User: What chemical problem does this site on the ABM domain-containing protein from Anaerolinea pose for a nanobody?

Target: MYATILRGQVSRENWGRLQTEYEKLLLSKPEEVLETFLLQSEDQPNLWQIVTLWRSEKAFRKAVEEKKTEACEALFCDMGSVPERLHFHVRRGFERI

Starting nanobody: EVQLAESGGGLVEPGGSLRLSCAASGRDFSSYMMGWGRQAPGKQRELVATISPSGYTNYVDSVKGRFTISRDNAKNTVYLQMNSLKPEDTAVYYCNAVKPDPYGPGLESWGQGTQVTVSS

Here is the predicted structure of the unmutated complex.
Amino acid sequence: MYATILRGQVSRENWGRLQTEYEKLLLSKPEEVLETFLLQSEDQPNLWQIVTLWRSEKAFRKAVEEKKTEACEALFCDMGSVPERLHFHVRRGFERI
Amino acid sequence: EVQLAESGGGLVEPGGSLRLSCAASGRDFSSYMMGWGRQAPGKQRELVATISPSGYTNYVDSVKGRFTISRDNAKNTVYLQMNSLKPEDTAVYYCNAVKPDPYGPGLESWGQGTQVTVSS
Repeated sequence: MYATILRGQVSRENWGRLQTEYEKLLLSKPEEVLETFLLQSEDQPNLWQIVTLWRSEKAFRKAVEEKKTEACEALFCDMGSVPERLHFHVRRGFERI
Repeated sequence: EVQLAESGGGLVEPGGSLRLSCAASGRDFSSYMMGWGRQAPGKQRELVATISPSGYTNYVDSVKGRFTISRDNAKNTVYLQMNSLKPEDTAVYYCNAVKPDPYGPGLESWGQGTQVTVSS
């Protein structure tokens, strides 16, 4: 499994729009995505993250090549934030079904 | 990557107006998030206005209602209309361009800046 994080600062006036537009993107999420979350930091309420769990690094790269990952970057840009992107190999995990 | 050149700075009285222009050279201007930052003496540079590739604008509170960012993708140009200028707006103003990259650091460029001075 492979994980990506988009992290950006979003001002309060845009919090509602961010959530609404993120929900629209879920309607067309790539098949390569296992899970995705929109997170707001409790300690820094303007700090938002989209955490995405991909089936594999190869699946993520395929999604990038097919231009399926640009919508989340555009989402942050439209809110006035250029997101930081972080990439992770998932080494250990647990999931409660 | 784009290269940026600012113009339109100068000396203006309080309450006056200026229009800054930023000419971008390079490919794919329409895909960049554009912005204006400023740096006053002894302070850190701050972004004050941004415009997304889709045309959405965002401003810091200190300039809302007074400054307007716009873009002309046909001319590869970004503008900052500054109205009701205050002495506190005195700074070097820099054009900014950012293009995210899914695999690594994006492309970010800053211009060399244009001086804006608001003084009696």

Advisor: The site mixes acidic and basic side chains with small hydrophobic patches across helices, strands and a loop. A binder has to cover the greasy parts without leaving buried charges unpaired. All structures and outcomes here are computed, and none is confirmed by experiment. Numbering runs sequentially along each chain, without an antibody scheme.

User: The first step changes the binder's CDR2: S to R at position 54 and Y to S at position 56. Does that make the association less stable?

Advisor: No, it is predicted to become more stable, and both mutations carry forward. The hydrogen bond from S54 to target D78 becomes a salt bridge, while S56 still touches D78 but gives up the tyrosine's contact with target R17. Charge pairing plausibly helps, though neither mutation is tested alone.

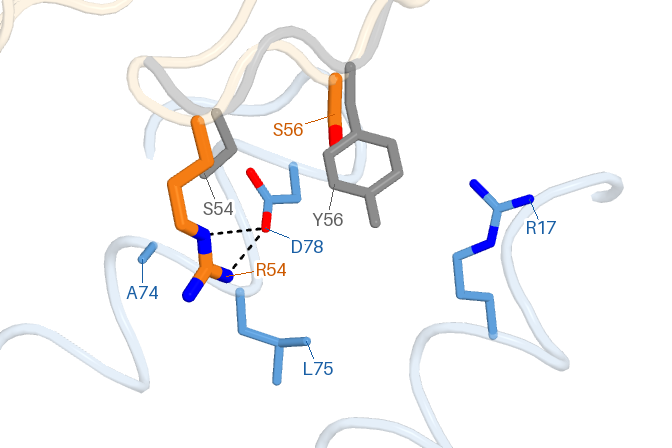
Y to S at position 56 and S to R at position 54 near target R17 and D78, with old side chains gray, new ones orange and target residues blue. Here and below, any dashes link polar atoms that lie close in one sampled model; a bond that most other predictions lack is treated as absent in the text.

User: Tell me what T to Y at position 50, R to I at position 54 and P to I at position 102 do to affinity.

Advisor: They lower predicted affinity sharply and are dropped. The variant has no reliable placement, so new contacts are unknown. Previously, T50 grazes target G80, R54 pairs with D78, and P102 in CDR3 touches V64 and bonds through its backbone to H87. Losing the salt bridge is one possible cause.

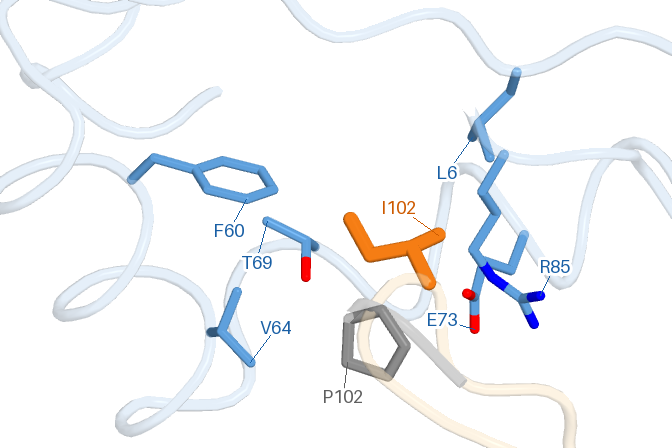
P to I at position 102, with target V64, T69, E73 and R85.

User: With M to Q at position 33, T to Y at position 50 and N to H at position 58, is affinity gained or lost?

Advisor: Much is lost in the prediction, again without a dependable pose. In the best design so far, M33 in CDR1 covers target C77 and G80 through V82, while N58 in CDR2 hydrogen-bonds to N14 and the D78 backbone. Tyrosine at 50 recurs and may crowd G80, but its effect is not isolated.

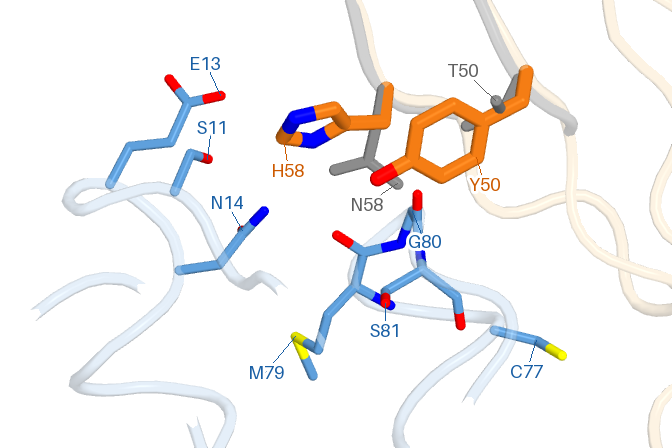
N to H at position 58 and T to Y at position 50, laid onto the earlier pose near target N14, M79 and G80.

User: Does G to P at position 106 reduce binding?

Advisor: No, modelled binding increases, and the proline stays. The CDR3 glycine has no consistent partner, whereas proline rests against target V82 and E84. Its ring may also stiffen the loop in a useful shape.

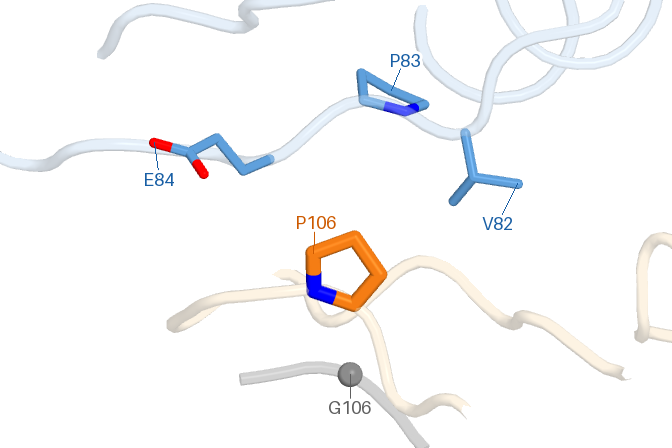
G to P at position 106, beside target V82, P83 and E84.

User: Classify Y to I at position 103 as affinity-enhancing, affinity-reducing or neutral.

Advisor: Affinity-reducing, as predicted, so tyrosine remains. This CDR3 ring lies against target F60, R61 and V64, while isoleucine only brushes H87. The shorter, branched side chain probably cannot span that surface.

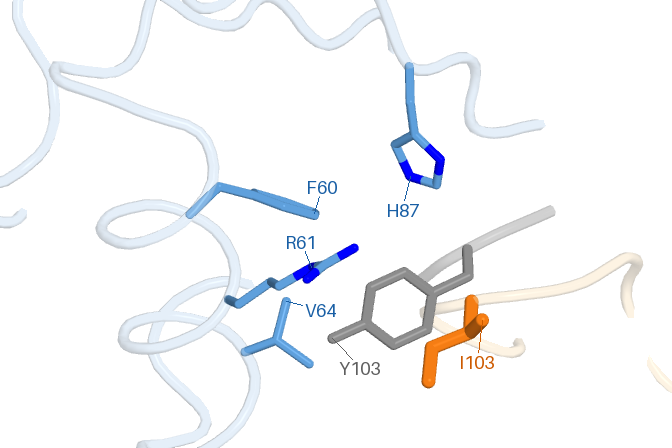
Y to I at position 103, with target F60, R61, V64 and H87.

User: Does R to W at position 54 destabilize the association?

Advisor: Yes, the computed association is less stable. Tryptophan meets target A74 and C77 but gives up the D78 salt bridge. Binder S56 gains a hydrogen bond to D78, while N58 loses its bond to N14. The added nonpolar contact apparently does not repay those losses.

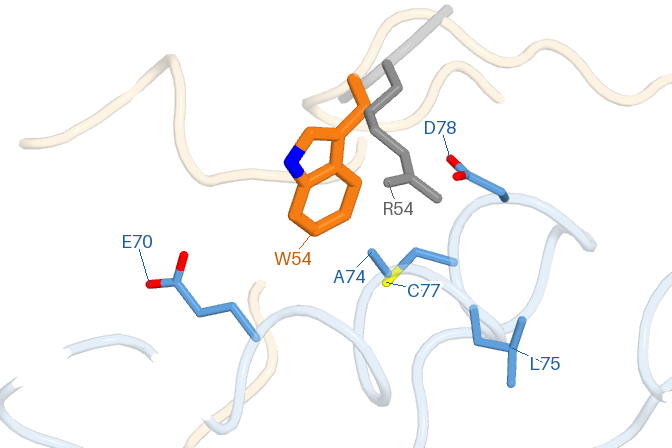
R to W at position 54, near target A74, C77 and D78.

User: What does R to Y at position 54 do to affinity?

Advisor: It lowers predicted affinity, so arginine stays. Tyrosine leans on target A74 and D78 without pairing charges. Both aromatics fall short, which suggests that positive charge matters more here than bulk.

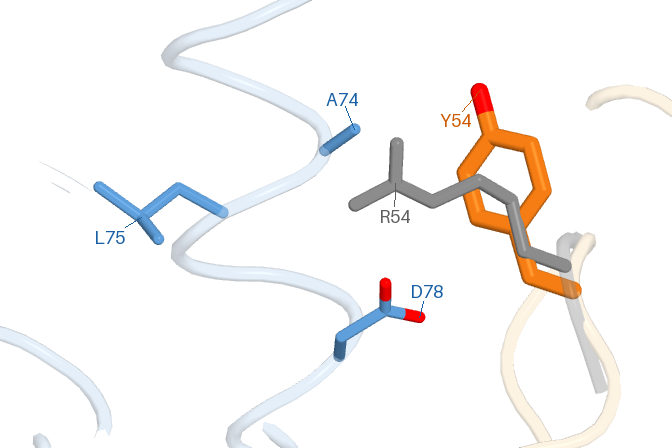
R to Y at position 54, near target A74, L75 and D78.

User: Do S to D at position 56 and P to E at position 102 gain or lose affinity?

Advisor: The pair is predicted to lose affinity and is set aside. D56 adds a salt bridge to target R17 but sits close to D78. E102 keeps the proline's contacts and adds a hydrogen bond to T69 and a salt bridge to R85, yet approaches E73. Each new acid has an acidic neighbour, so repulsion may outweigh the attraction.

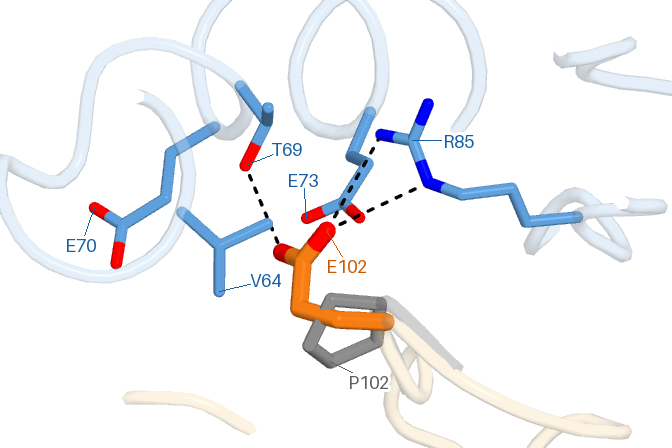
P to E at position 102, among target T69, E73 and R85.

User: Do V to W at position 98 and P to H at position 100, both in CDR3, reduce binding?

Advisor: Yes, modelled binding falls steeply, and neither is kept. W98 retains valine's contact with target V82 and adds P83. Where P100 touches E73 and V82, histidine leaves V82 and hydrogen-bonds to E73 and R85. These contacts do not explain such a large loss.

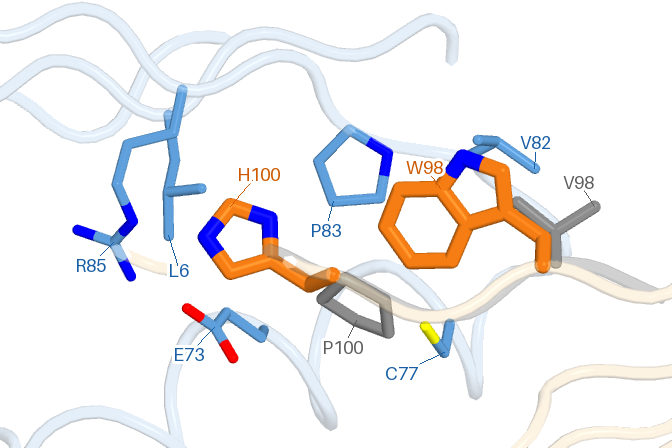
P to H at position 100 and V to W at position 98, with target E73, V82, P83 and R85.

User: How would you classify T to V at position 50, K to H at position 99 and P to G at position 105?

Advisor: Strongly affinity-reducing in the prediction, with no trustworthy pose, so they are discarded. T50 only skims target G80, K99 only skims V82, and P105 has no regular partner. Such sparse contacts explain little, though these residues may support the binder's own shape.

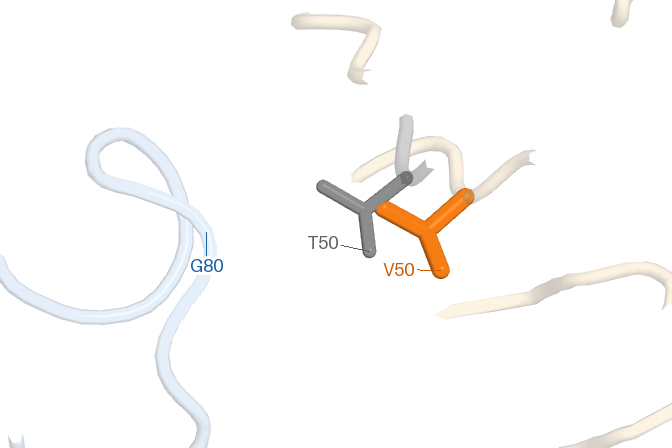
T to V at position 50, beside target G80.

User: Does S to Y at position 52 make the association less stable?

Advisor: Yes, it is predicted to be far less stable, and serine remains. This CDR2 serine nestles against target C77 and D78 and hydrogen-bonds to D78. The tyrosine variant cannot be placed reliably, plausibly because the ring has no room there.

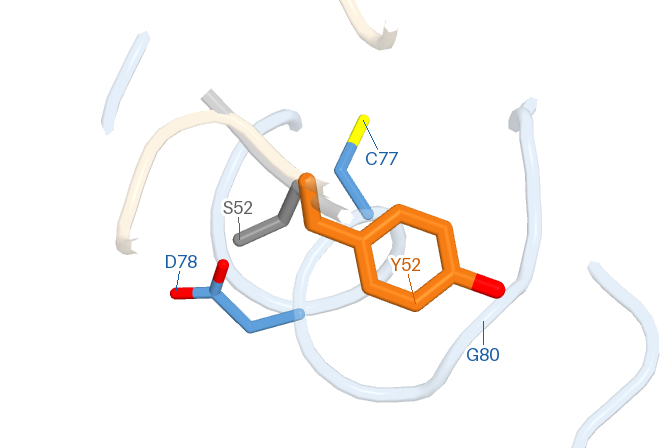
S to Y at position 52, near target C77, D78 and G80.

User: Tell me what M to V at position 33 and S to K at position 52 do to affinity.

Advisor: They lower computed affinity and are left behind. Valine keeps target V82 but loses C77, G80 and S81. Lysine leaves C77 and bonds to the D78 backbone without forming a salt bridge. Binder N58 loses its hydrogen bonds and S56 leaves D78, while CDR3 gains contact with target P83 and backbone bonds to R85. Those gains seem too little to offset the loosened CDR1 and CDR2.

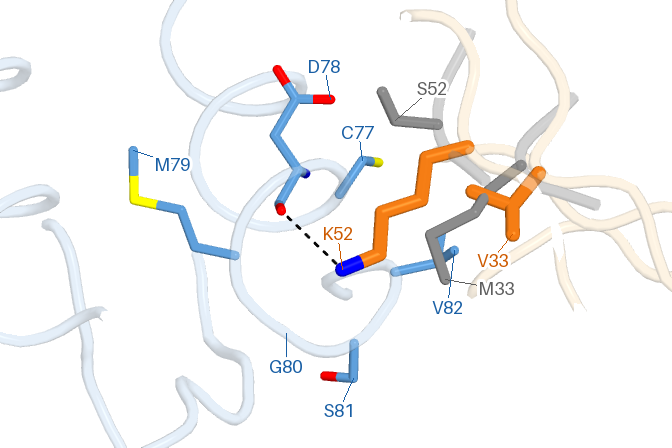
M to V at position 33 and S to K at position 52, along target C77 through V82.

User: Does P to I at position 106 gain or lose affinity?

Advisor: It loses predicted affinity, so proline stays. Isoleucine still touches target V82 but not E84. Since proline beats both glycine and isoleucine, its shape or rigidity probably counts for more than hydrophobicity alone.

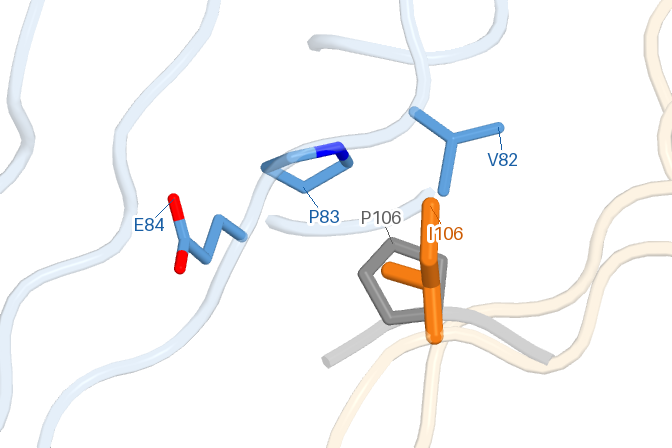
P to I at position 106, beside target V82 and E84.

User: Does V to Q at position 98 reduce binding?

Advisor: No, binding is expected to increase, and glutamine joins the best design so far. It touches target V82 just as valine does, but binder P102 gains a backbone hydrogen bond to R85. The benefit may be indirect, through the way CDR3 settles.

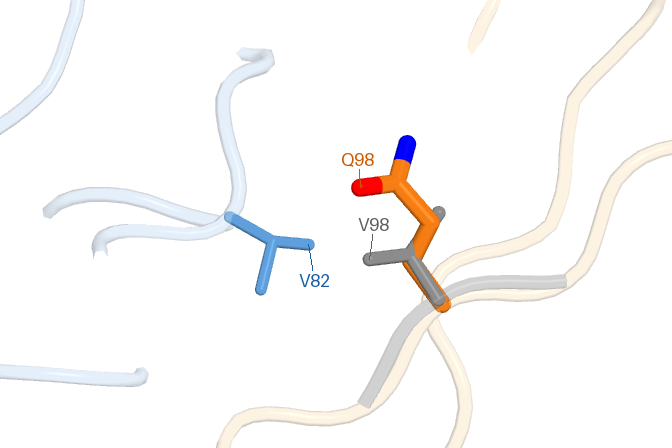
V to Q at position 98, beside target V82.

User: Classify P to H at position 100 on its own.

Advisor: It is predicted to be strongly affinity-reducing and is not retained. Proline touches target E73, C77 and V82. Histidine hydrogen-bonds to E73 and the P83 backbone but leaves C77 and V82, and binder P102 loses its backbone bond to R85. A polar ring may suit this partly hydrophobic spot poorly, which could also account for the earlier histidine variant.

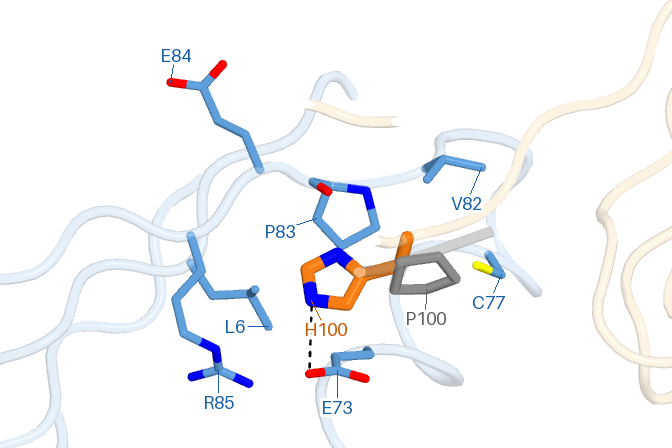
P to H at position 100, among target E73, C77, V82 and P83.

User: Do P to F at position 100, D to S at position 101 and P to Q at position 102 destabilize the association?

Advisor: No, the modelled association is more stable, and all three carry forward. F100 trades target C77 and V82 for L6, P83 and R85, keeping E73. D101 only grazes E73 and R85, and serine has no lasting contact. Q102 keeps the V64 contact and H87 backbone bond, and hydrogen-bonds to both E73 and R85, plausibly avoiding the repulsion glutamate faces. Binder R54 gains target A74, while Y103 shifts from F60, R61 and V64 to H87. The credit belongs to the set.

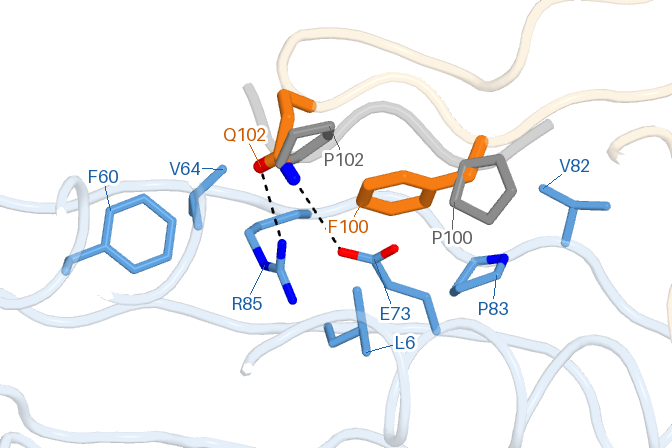
P to Q at position 102 and P to F at position 100, with target L6, V64, E73, P83 and R85.

User: What do S to L at position 52, R to Y at position 54 and Y to R at position 59 do to affinity?

Advisor: They lower predicted affinity greatly, leave the pose uncertain and are dropped. S52 and R54 supply a hydrogen bond and a salt bridge to target D78, while Y59 hardly reaches E13. Removing both of those bonds is a likely contributor.

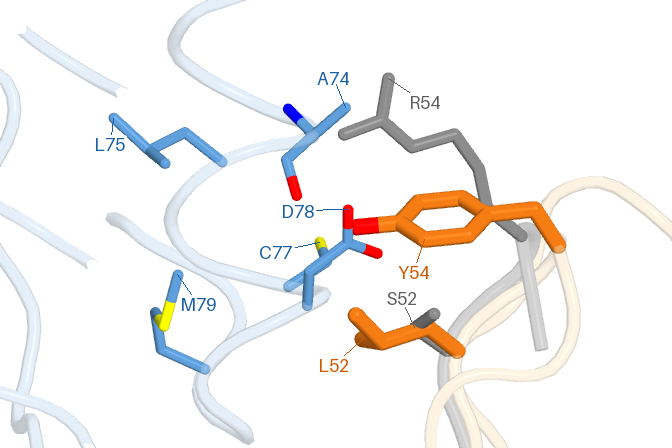
R to Y at position 54 and S to L at position 52, laid onto the earlier pose near target A74, C77 and D78.

User: Does P to M at position 53 gain or lose affinity?

Advisor: Neither: predicted affinity is about the same, so proline remains. Methionine turns a glancing CDR2 contact with target C77 into a fuller one, and binder N58 picks up M79, with no evident benefit.

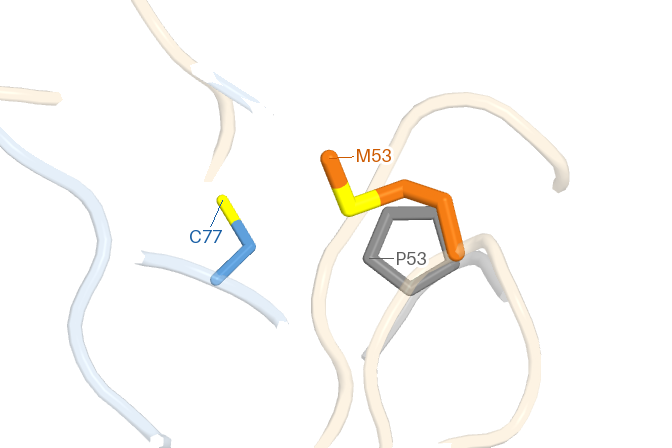
P to M at position 53, beside target C77.

User: Do P to Q at position 53 and F to I at position 100 reduce binding?

Advisor: Yes, computed binding drops heavily, and both are rejected. Q53 also meets target C77 more fully than proline. I100 keeps E73, P83 and R85 but misses L6, and binder Q102 loses V64 and its hydrogen bond to R85. Binder G104 gains a backbone bond to R85, and P106 gains P83. Losing the ring's reach is a plausible cause, but glutamine may share the blame.

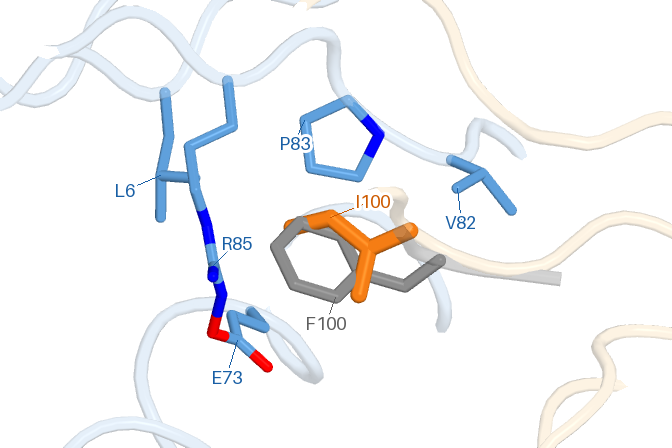
F to I at position 100, with target L6, E73, P83 and R85.

User: Which design is best overall, and what does this target want?

Advisor: The best carries R54, S56, Q98, F100, S101, Q102 and P106. It is predicted to bind far better than the start, with a confidently modelled interface.

Final nanobody: EVQLAESGGGLVEPGGSLRLSCAASGRDFSSYMMGWGRQAPGKQRELVATISPRGSTNYVDSVKGRFTISRDNAKNTVYLQMNSLKPEDTAVYYCNAQKFSQYGPPLESWGQGTQVTVSS

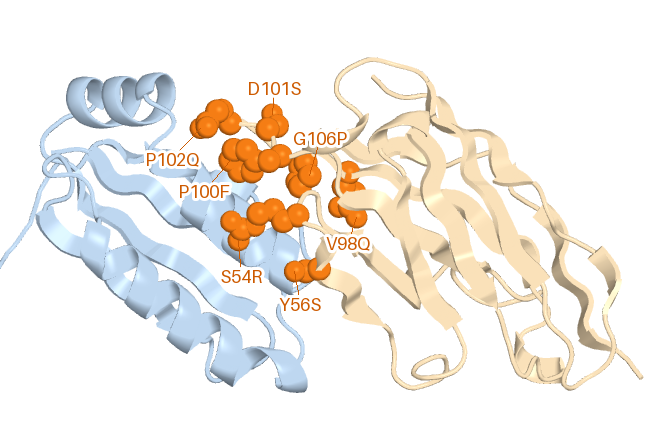
The final complex, with the target pale blue, the binder pale orange and side chains that differ from the start as orange spheres.

The predictions favor surrounding target D78 with a small hydrogen-bonding serine at binder position 52, a positive arginine at 54, and neutral polar S56 and N58, which also reach target R17 and N14. Binder M33 covers the target's G80 to V82 loop, and framework K64 pairs with target E13.

In CDR3, they favor glutamine at 98 and proline at 106 against target V82, and tyrosine over isoleucine at 103. Phenylalanine at 100, reaching target L6, and neutral glutamine at 102, bridging E73 and R85, are supported as a set with S101.

They argue against bulk at 52, aromatics replacing R54, histidine at 100, and acids placed together at 56 and 102. Every variant altering T50 also fares badly, though always alongside other mutations. Extra contacts alone do not reliably improve predicted binding to this target.